Mutating a nanobody against a phage tail terminator

This site on a Caudoviricetes tail terminator posed a mixed chemical problem. A helix carried opposite charges beside a hydrophobic side chain, then turned through a short loop into a strand with accessible backbone. A binder had to cover the nonpolar surface without stranding polar groups away from water.

Target sequence: MPIANYTTTMTVNASVEKITKMLIKAGVRAIQTEYGPQGNARGLTFSMDTEWGERQFSLPVRVEGVLEALKRQKVEPRYQKFAHAERVAWRIAHDWLRAQLAIIDAGMTTTAEVFFPYLVLGYDQATPITAYKQYTTTQREIVQ

Starting nanobody sequence: EVQLVESGGGLVQAGGSLRLSCVASGIISDLNLMAWYRQPPGNERDWVATIFDDATNYADSVKGRFTVSRDNAKNTLYLQMNSLEPEDTATYYCWDNKNNIWGQGTLVTVSS

Backbone model:
């Protein structure tokens, strides 16, 4: 069962462009694309109006996880390259965001509910501390 | 290096209109996310409008009255401001998200 969109030919830039348009239309004011050491896009940080006012969210796009999945699933070797894993990862992020924005628009959930795990609560050095990261840390400390 | 220069500010009566321009000295495209902000006297800088390609978004306080647009052939971002209110009095700044660069601002004063 290969990962969704594993044969995509859509470029990273095309996916980021589509994501940017969707987010602007959904109420985002500004977006910063996060880049890794090789200059590759690794995620998005954006600000959005919520019922609590304007809040910042950090959405990582973990290309390494996609590459690992493609290798584990033994897809054709041409699909097991980092550059292709980037295209797949950003296409998956696009499709996921489209679905989340659709359920918000349908009134099934709220912006805050969908993006809560990615809510930036603070920073450790230059690294954002998200609500999910905070919760995970708290749960580890509680477990005996 | 990209530089942004705003113009078109001035004194206008309530209910009037004004069109601001922001000329870029470097290459911009419809794939550059750009925005207008404003800083009322003695207050923080507030977001006004954002544009990326044909996608736009506006602060609630200006929806229906302000229109952001761009002309890439002229490297220029515009803000058409209609039905101006005294609360719109501010210095208006152009911002390029890609380069994180601000213009120097242009003052808009709306008299009652």
């Amino acid at each position: 069962m290969p990962i969704a969109n594993y044969t995509t030919t859509m470029t990273v830039n095309a996916s980021v462009e589509k994501i940017t348009k969707m987010l602007i239309k959904a109420g985002v004011r500004a977006i910063q694309t996060e880049y890794g050491p090789q200059g590759n896009a690794r995620g998005l940080t954006f600000s959005m109006d919520t019922e609590w006012g304007e809040r910042q969210f950090s959405l990582p796009v973990r290309v390494e996880g996609v590459l690992e999945a493609l290798k584990r699933q033994k897809v054709e070797p041409r699909y097991q390259k980092f550059a292709h894993a980037e295209r797949v990862a950003w296409r998956i992020a696009h499709d996921w965001l489209r679905a989340q924005l659709a359920i918000i628009d349908a009134g099934m959930t709220t912006t805050a509910e969908v993006f809560f795990p990615y809510l930036v609560l603070g920073y450790d050095q230059a690294t954002p501390i998200t609500a999910y990261k905070q919760y995970t840390t708290t749960q580890r400390e509680i477990v005996q | 290096e990209v530089q942004l220069v705003e113009s078109g500010g001035g004194l206008v009566q309530a209910g009037g209109s004004l069109r601001l321009s922001c000329v870029a000295s470097g290459i911009i495209s419809d794939l550059n996310l750009m925005a207008w902000y404003r800083q009322p006297p003695g207050n923080e800088r507030d977001w006004v409008a954002t544009i990326f390609d044909d996608a736009t978004n506006y602060a609630d306080s200006v929806k229906g009255r302000f229109t952001v647009s761009r002309d890439n052939a002229k490297n220029t971002l515009y803000l058409q401001m209609n039905s101006l209110e005294p609360e719109d009095t501010a210095t208006y700044y152009c911002w390029d998200n890609k380069n994180n660069i601000w213009g120097q601002g242009t003052l808009v004063t709306v008299s009652s």

All structures and binding changes here were computed from predicted interfaces, not measured. Numbering is sequential along each chain and follows no antibody scheme. Each trial was made on the working design, the best one up to that point.

1. L31F and D54I changed the binder's Leu31 in CDR1, which lay against the target's Glu17, and Asp54 in CDR2, which formed a salt bridge with the target's Lys21. Edited this way, the binder was predicted to bind far less strongly. No reliable pose emerged. Losing the charge pair was a plausible cause, though the bulkier ring could also have contributed.

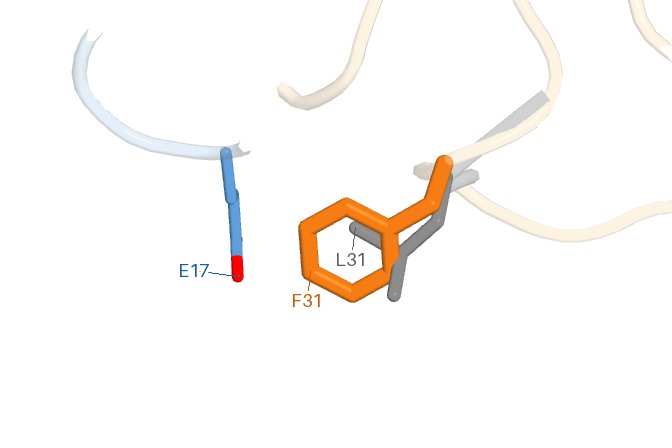
L31F beside target Glu17, laid onto the earlier design's pose, with the old side chain gray, the new one orange and the target blue. Each close-up shows one of several predicted models, with close polar atoms joined by dashes; a bond that most other predictions lack is treated as absent in the text.

2. D54E lengthened the acid paired with target Lys21, while N97L removed a CDR3 amide that hydrogen-bonded to the backbone of target Ile31. With both applied, computed binding went down sharply. The binder could not be placed with confidence. Either polar contact might have been spoiled, since glutamate shifts the charge and leucine's side chain cannot hydrogen-bond.

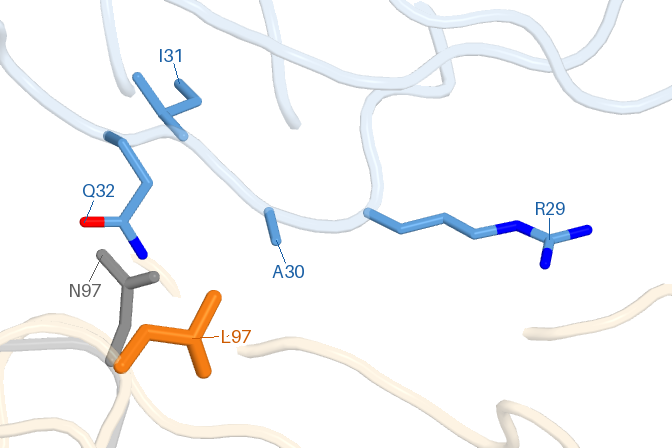
N97L, laid onto the earlier pose, with target Arg29, Ala30, Ile31 and Gln32.

3. L31N replaced the leucine against target Glu17, and T56S trimmed a CDR2 threonine that grazed target Ile24. Computationally, this binder compared favorably with the starting one, and it became the working design. Asn31 only brushed Glu17 and Ser56 remained peripheral, so the contacts did not explain the gain. A polar residue may simply have been a better neighbor for the carboxylate.

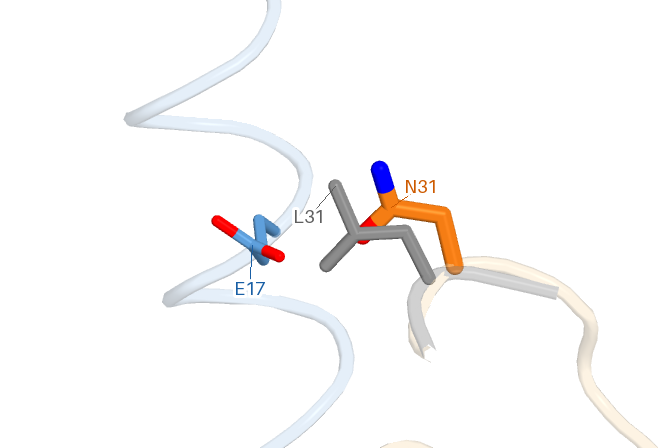
L31N beside target Glu17.

4. T50S took a methyl group from CDR2's Thr50, which rested against target Arg29 and hydrogen-bonded to its backbone. The mutation was predicted to leave the binder less able to bind, and it was dropped. Serine kept the hydrogen bond but lost the packing. The methyl group apparently mattered more than a new hydrogen bond between binder Asn31 and target Glu17.

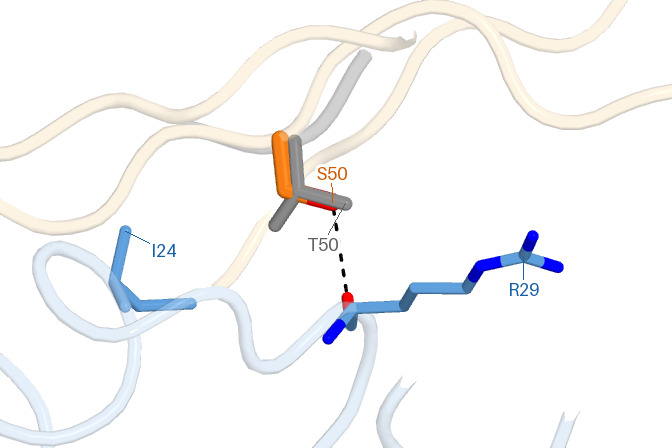
T50S with target Ile24 and Arg29.

5. D53I and D54N neutralized the two CDR2 aspartates that formed salt bridges with target Lys21, against which Asp53 also packed. The modelled interaction lost much of its strength against the working design. No dependable pose remained, probably because the lysine had lost both of its charge partners.

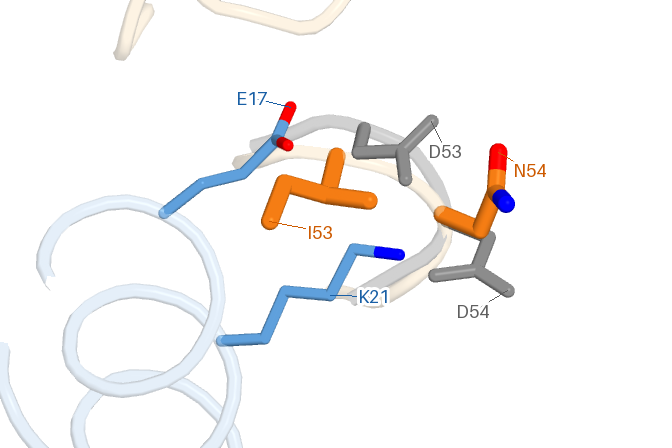
D53I and D54N, laid onto the earlier pose, with target Glu17 and Lys21.

6. D54S alone exchanged one of the carboxylates at target Lys21 for a small hydroxyl. So edited, the binder was expected to bind far more weakly. Its placement was uncertain, but the single mutation suggested that Asp53 could not make up for the loss of its neighbor.

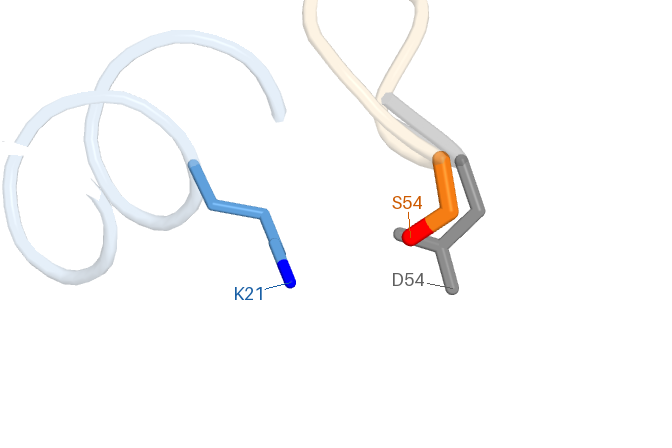
D54S beside target Lys21.

7. D54Q replaced the same salt-bridging aspartate with a longer, neutral amide. With this mutation, predicted binding fell steeply, and again no pose could be trusted. Hydrogen-bonding ability seemed no substitute for charge. Reach might have mattered too, although glutamate had been tried only alongside another mutation.

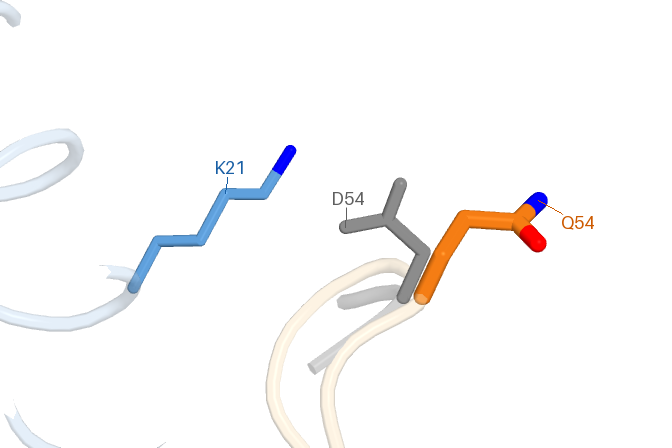
D54Q beside target Lys21.

8. S56T restored threonine at the edge of target Ile24, and N57A removed a CDR2 amide that lay against target Gly27 and hydrogen-bonded to its backbone. In the computation, this binder compared very unfavorably with the working design. It had no convincing pose. Because the starting design had accommodated Thr56, Ala57 was the likelier cause, but neither mutation was tested alone.

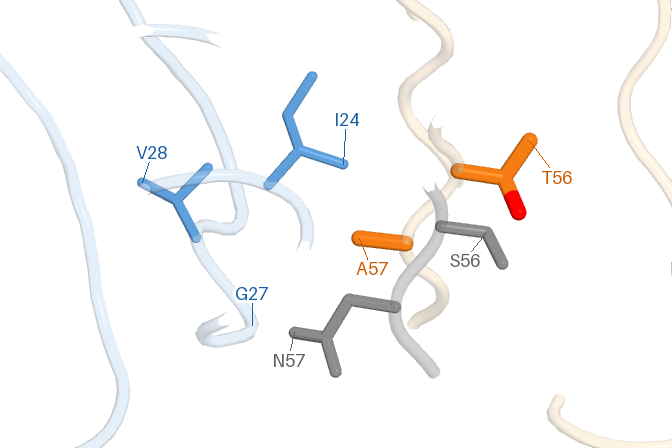
N57A and S56T with target Ile24, Gly27 and Val28.

9. N31K put a positive charge where the binder's asparagine had skimmed target Glu17. L33I reshaped a CDR1 leucine that contacted target Ile24, Ala30 and Ile31. The pair was predicted to leave the binder better able to bind, and both were carried forward. Lys31 packed against Glu17 and formed a salt bridge with it, while Ile33 met target Thr20, Ile24 and Ile31. The binder's Asn57 moved its hydrogen bonding from Gly27 to the backbone of target Ile24 and Lys25, and Asn97 gained contact with Ala30. The new charge pair was an appealing explanation, but its effect could not be separated from the repacking.

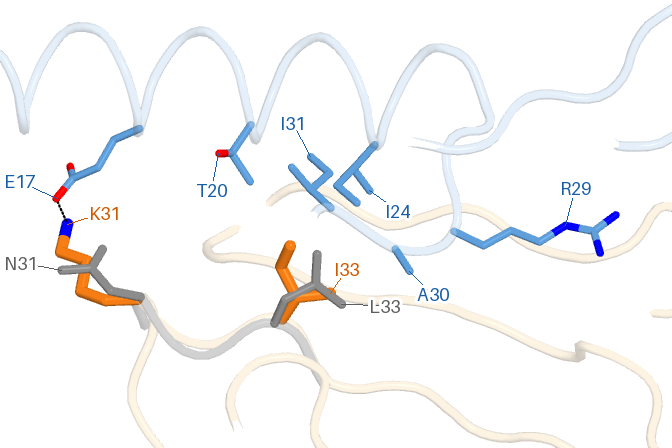
L33I and N31K with target Glu17, Thr20, Ile24, Arg29, Ala30 and Ile31.

10. D53Y put an aromatic ring in place of the aspartate that lay along target Lys21 and paired with its charge. The predicted interaction lost a great deal of strength. Tyr53 touched both Lys21 and target Glu17 and hydrogen-bonded to the latter, but the pose shifted and binder Lys31 no longer packed against Glu17. The added contacts apparently could not repay the lost salt bridge.

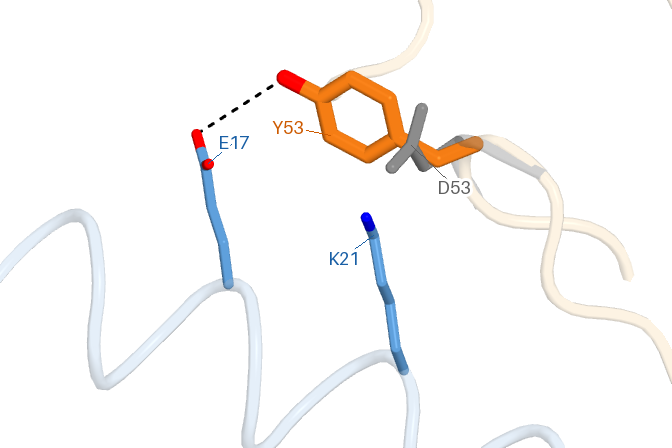
D53Y with target Glu17 and Lys21.

11. T50Q and N97D altered two binder residues that hydrogen-bonded to the target strand's backbone: Thr50 at Arg29, and Asn97 at Ile31, where it also touched Ala30. With both applied, modelled binding dropped sharply, leaving no credible pose. Glutamine may have been too long, or aspartate may have failed because it lacks asparagine's hydrogen-bond donor.

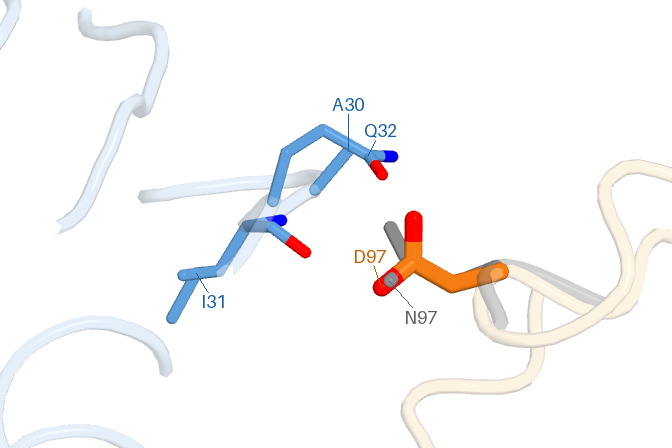
N97D, laid onto the earlier pose, with target Ala30, Ile31 and Gln32.

12. D53L swapped the aspartate paired with target Lys21 for a nonpolar side chain of similar shape. The edited binder was predicted to bind much less strongly and could not be reliably positioned. Together with the tyrosine result, this suggested that position 53 needed its charge more than extra packing surface.

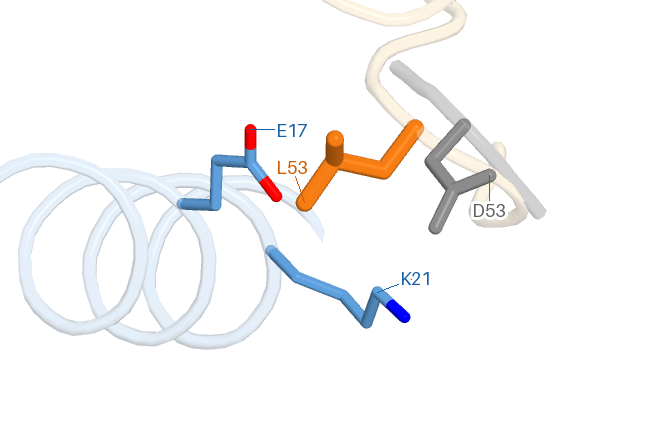
D53L, laid onto the earlier pose, with target Glu17 and Lys21.

13. N57G removed the binder side chain that hydrogen-bonded to the backbone of target Ile24 and Lys25. Computationally, this variant bound better than the working design and replaced it. Gly57 scarcely reached Ile24, and binder Ile33 lost contact with that residue. However, binder Thr50 now packed against Ile24, and framework Trp47 against target Gly27. Glycine may have let the surfaces settle together, through a smallness or backbone freedom that alanine did not offer.

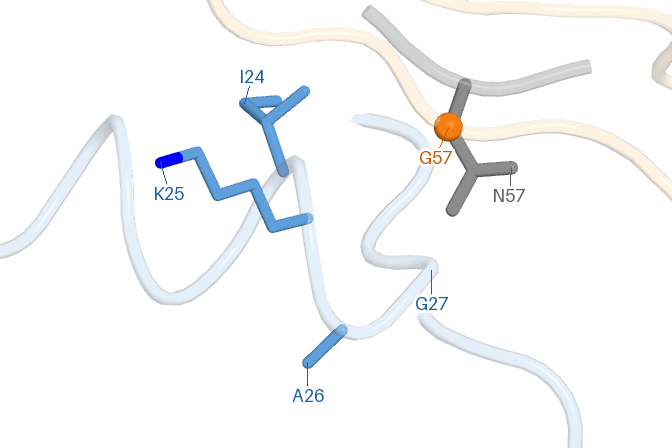
N57G with target Ile24, Lys25, Ala26 and Gly27.

14. F52Q put an amide in place of the CDR2 ring that lay across target Glu17, Thr20 and Lys21. The mutation was expected to leave the binder less able to bind, and it was not kept. Gln52 hydrogen-bonded to Thr20 and touched target Ile24, while binder Ile33 shifted from Thr20 to Ile24, and Ala55 and Asn97 lost some packing. The flat ring probably covered the helix better than a flexible polar chain.

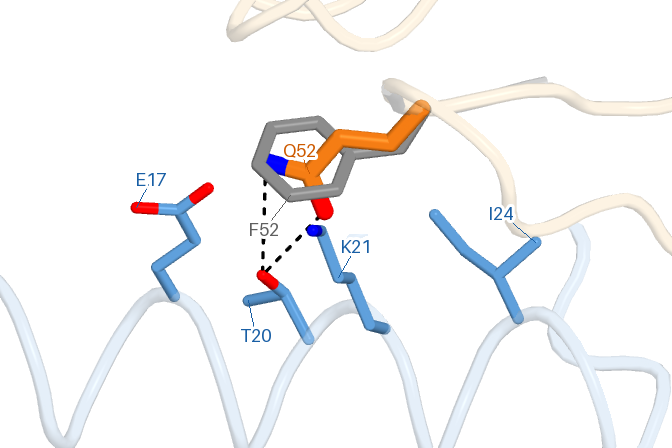
F52Q with target Glu17, Thr20, Lys21 and Ile24.

15. A55I enlarged a CDR2 alanine nestled among target Lys21, Ile24 and Lys25. N97V removed the amide that touched target Ala30 and bonded to the Ile31 backbone. The computed interaction was far weaker than that of the working design. Ile55 kept the same neighbors, whereas Val97 lost the hydrogen bond and only grazed the strand, and binder Ile33 lost contact with target Ile31. This pointed to a loosened hold on the strand, though crowding at position 55 could not be excluded.

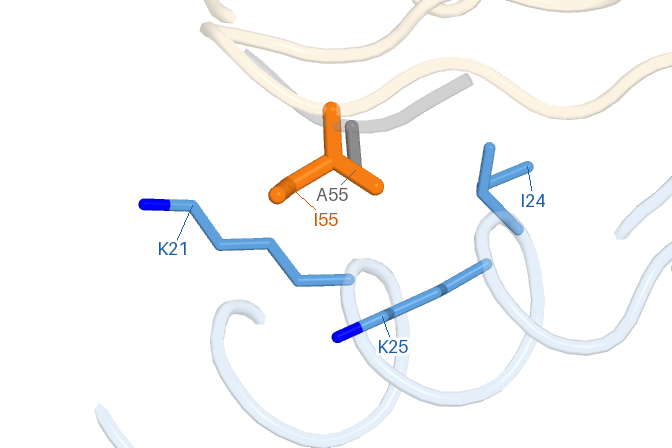
A55I with target Lys21, Ile24 and Lys25.

The best design overall came from trial 13 and carried L31K, L33I, T56S and N57G relative to the start. It was predicted to bind far better than the starting nanobody, with a confidently modelled interface.

Final sequence: EVQLVESGGGLVQAGGSLRLSCVASGIISDKNIMAWYRQPPGNERDWVATIFDDASGYADSVKGRFTVSRDNAKNTLYLQMNSLEPEDTATYYCWDNKNNIWGQGTLVTVSS

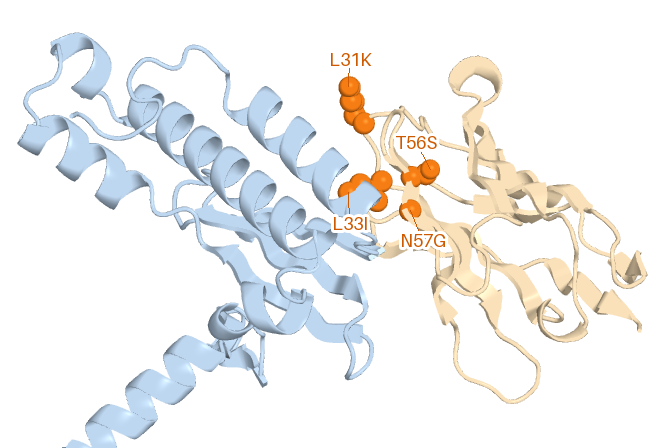
The final complex, with the target pale blue, the binder pale orange and the side chains that differ from the start as orange spheres.

Along the target's helix, the predictions favored complementary charges: binder Asp53 and Asp54 at Lys21 and, less certainly, Lys31 at Glu17. They favored an aromatic Phe52 across that helix and glycine at position 57, with Ile33 and Ala55 supplying compact nonpolar packing. Along the strand, the preferred design used Thr50 and Asn97 for hydrogen bonds to the backbone, while the unmutated Trp47 and Trp95 added contact. The clearest things to avoid were neutralizing either aspartate, trimming Thr50 to serine and trading the Phe52 ring for an amide. Replacing Asn97 also looked risky, although it was never changed alone.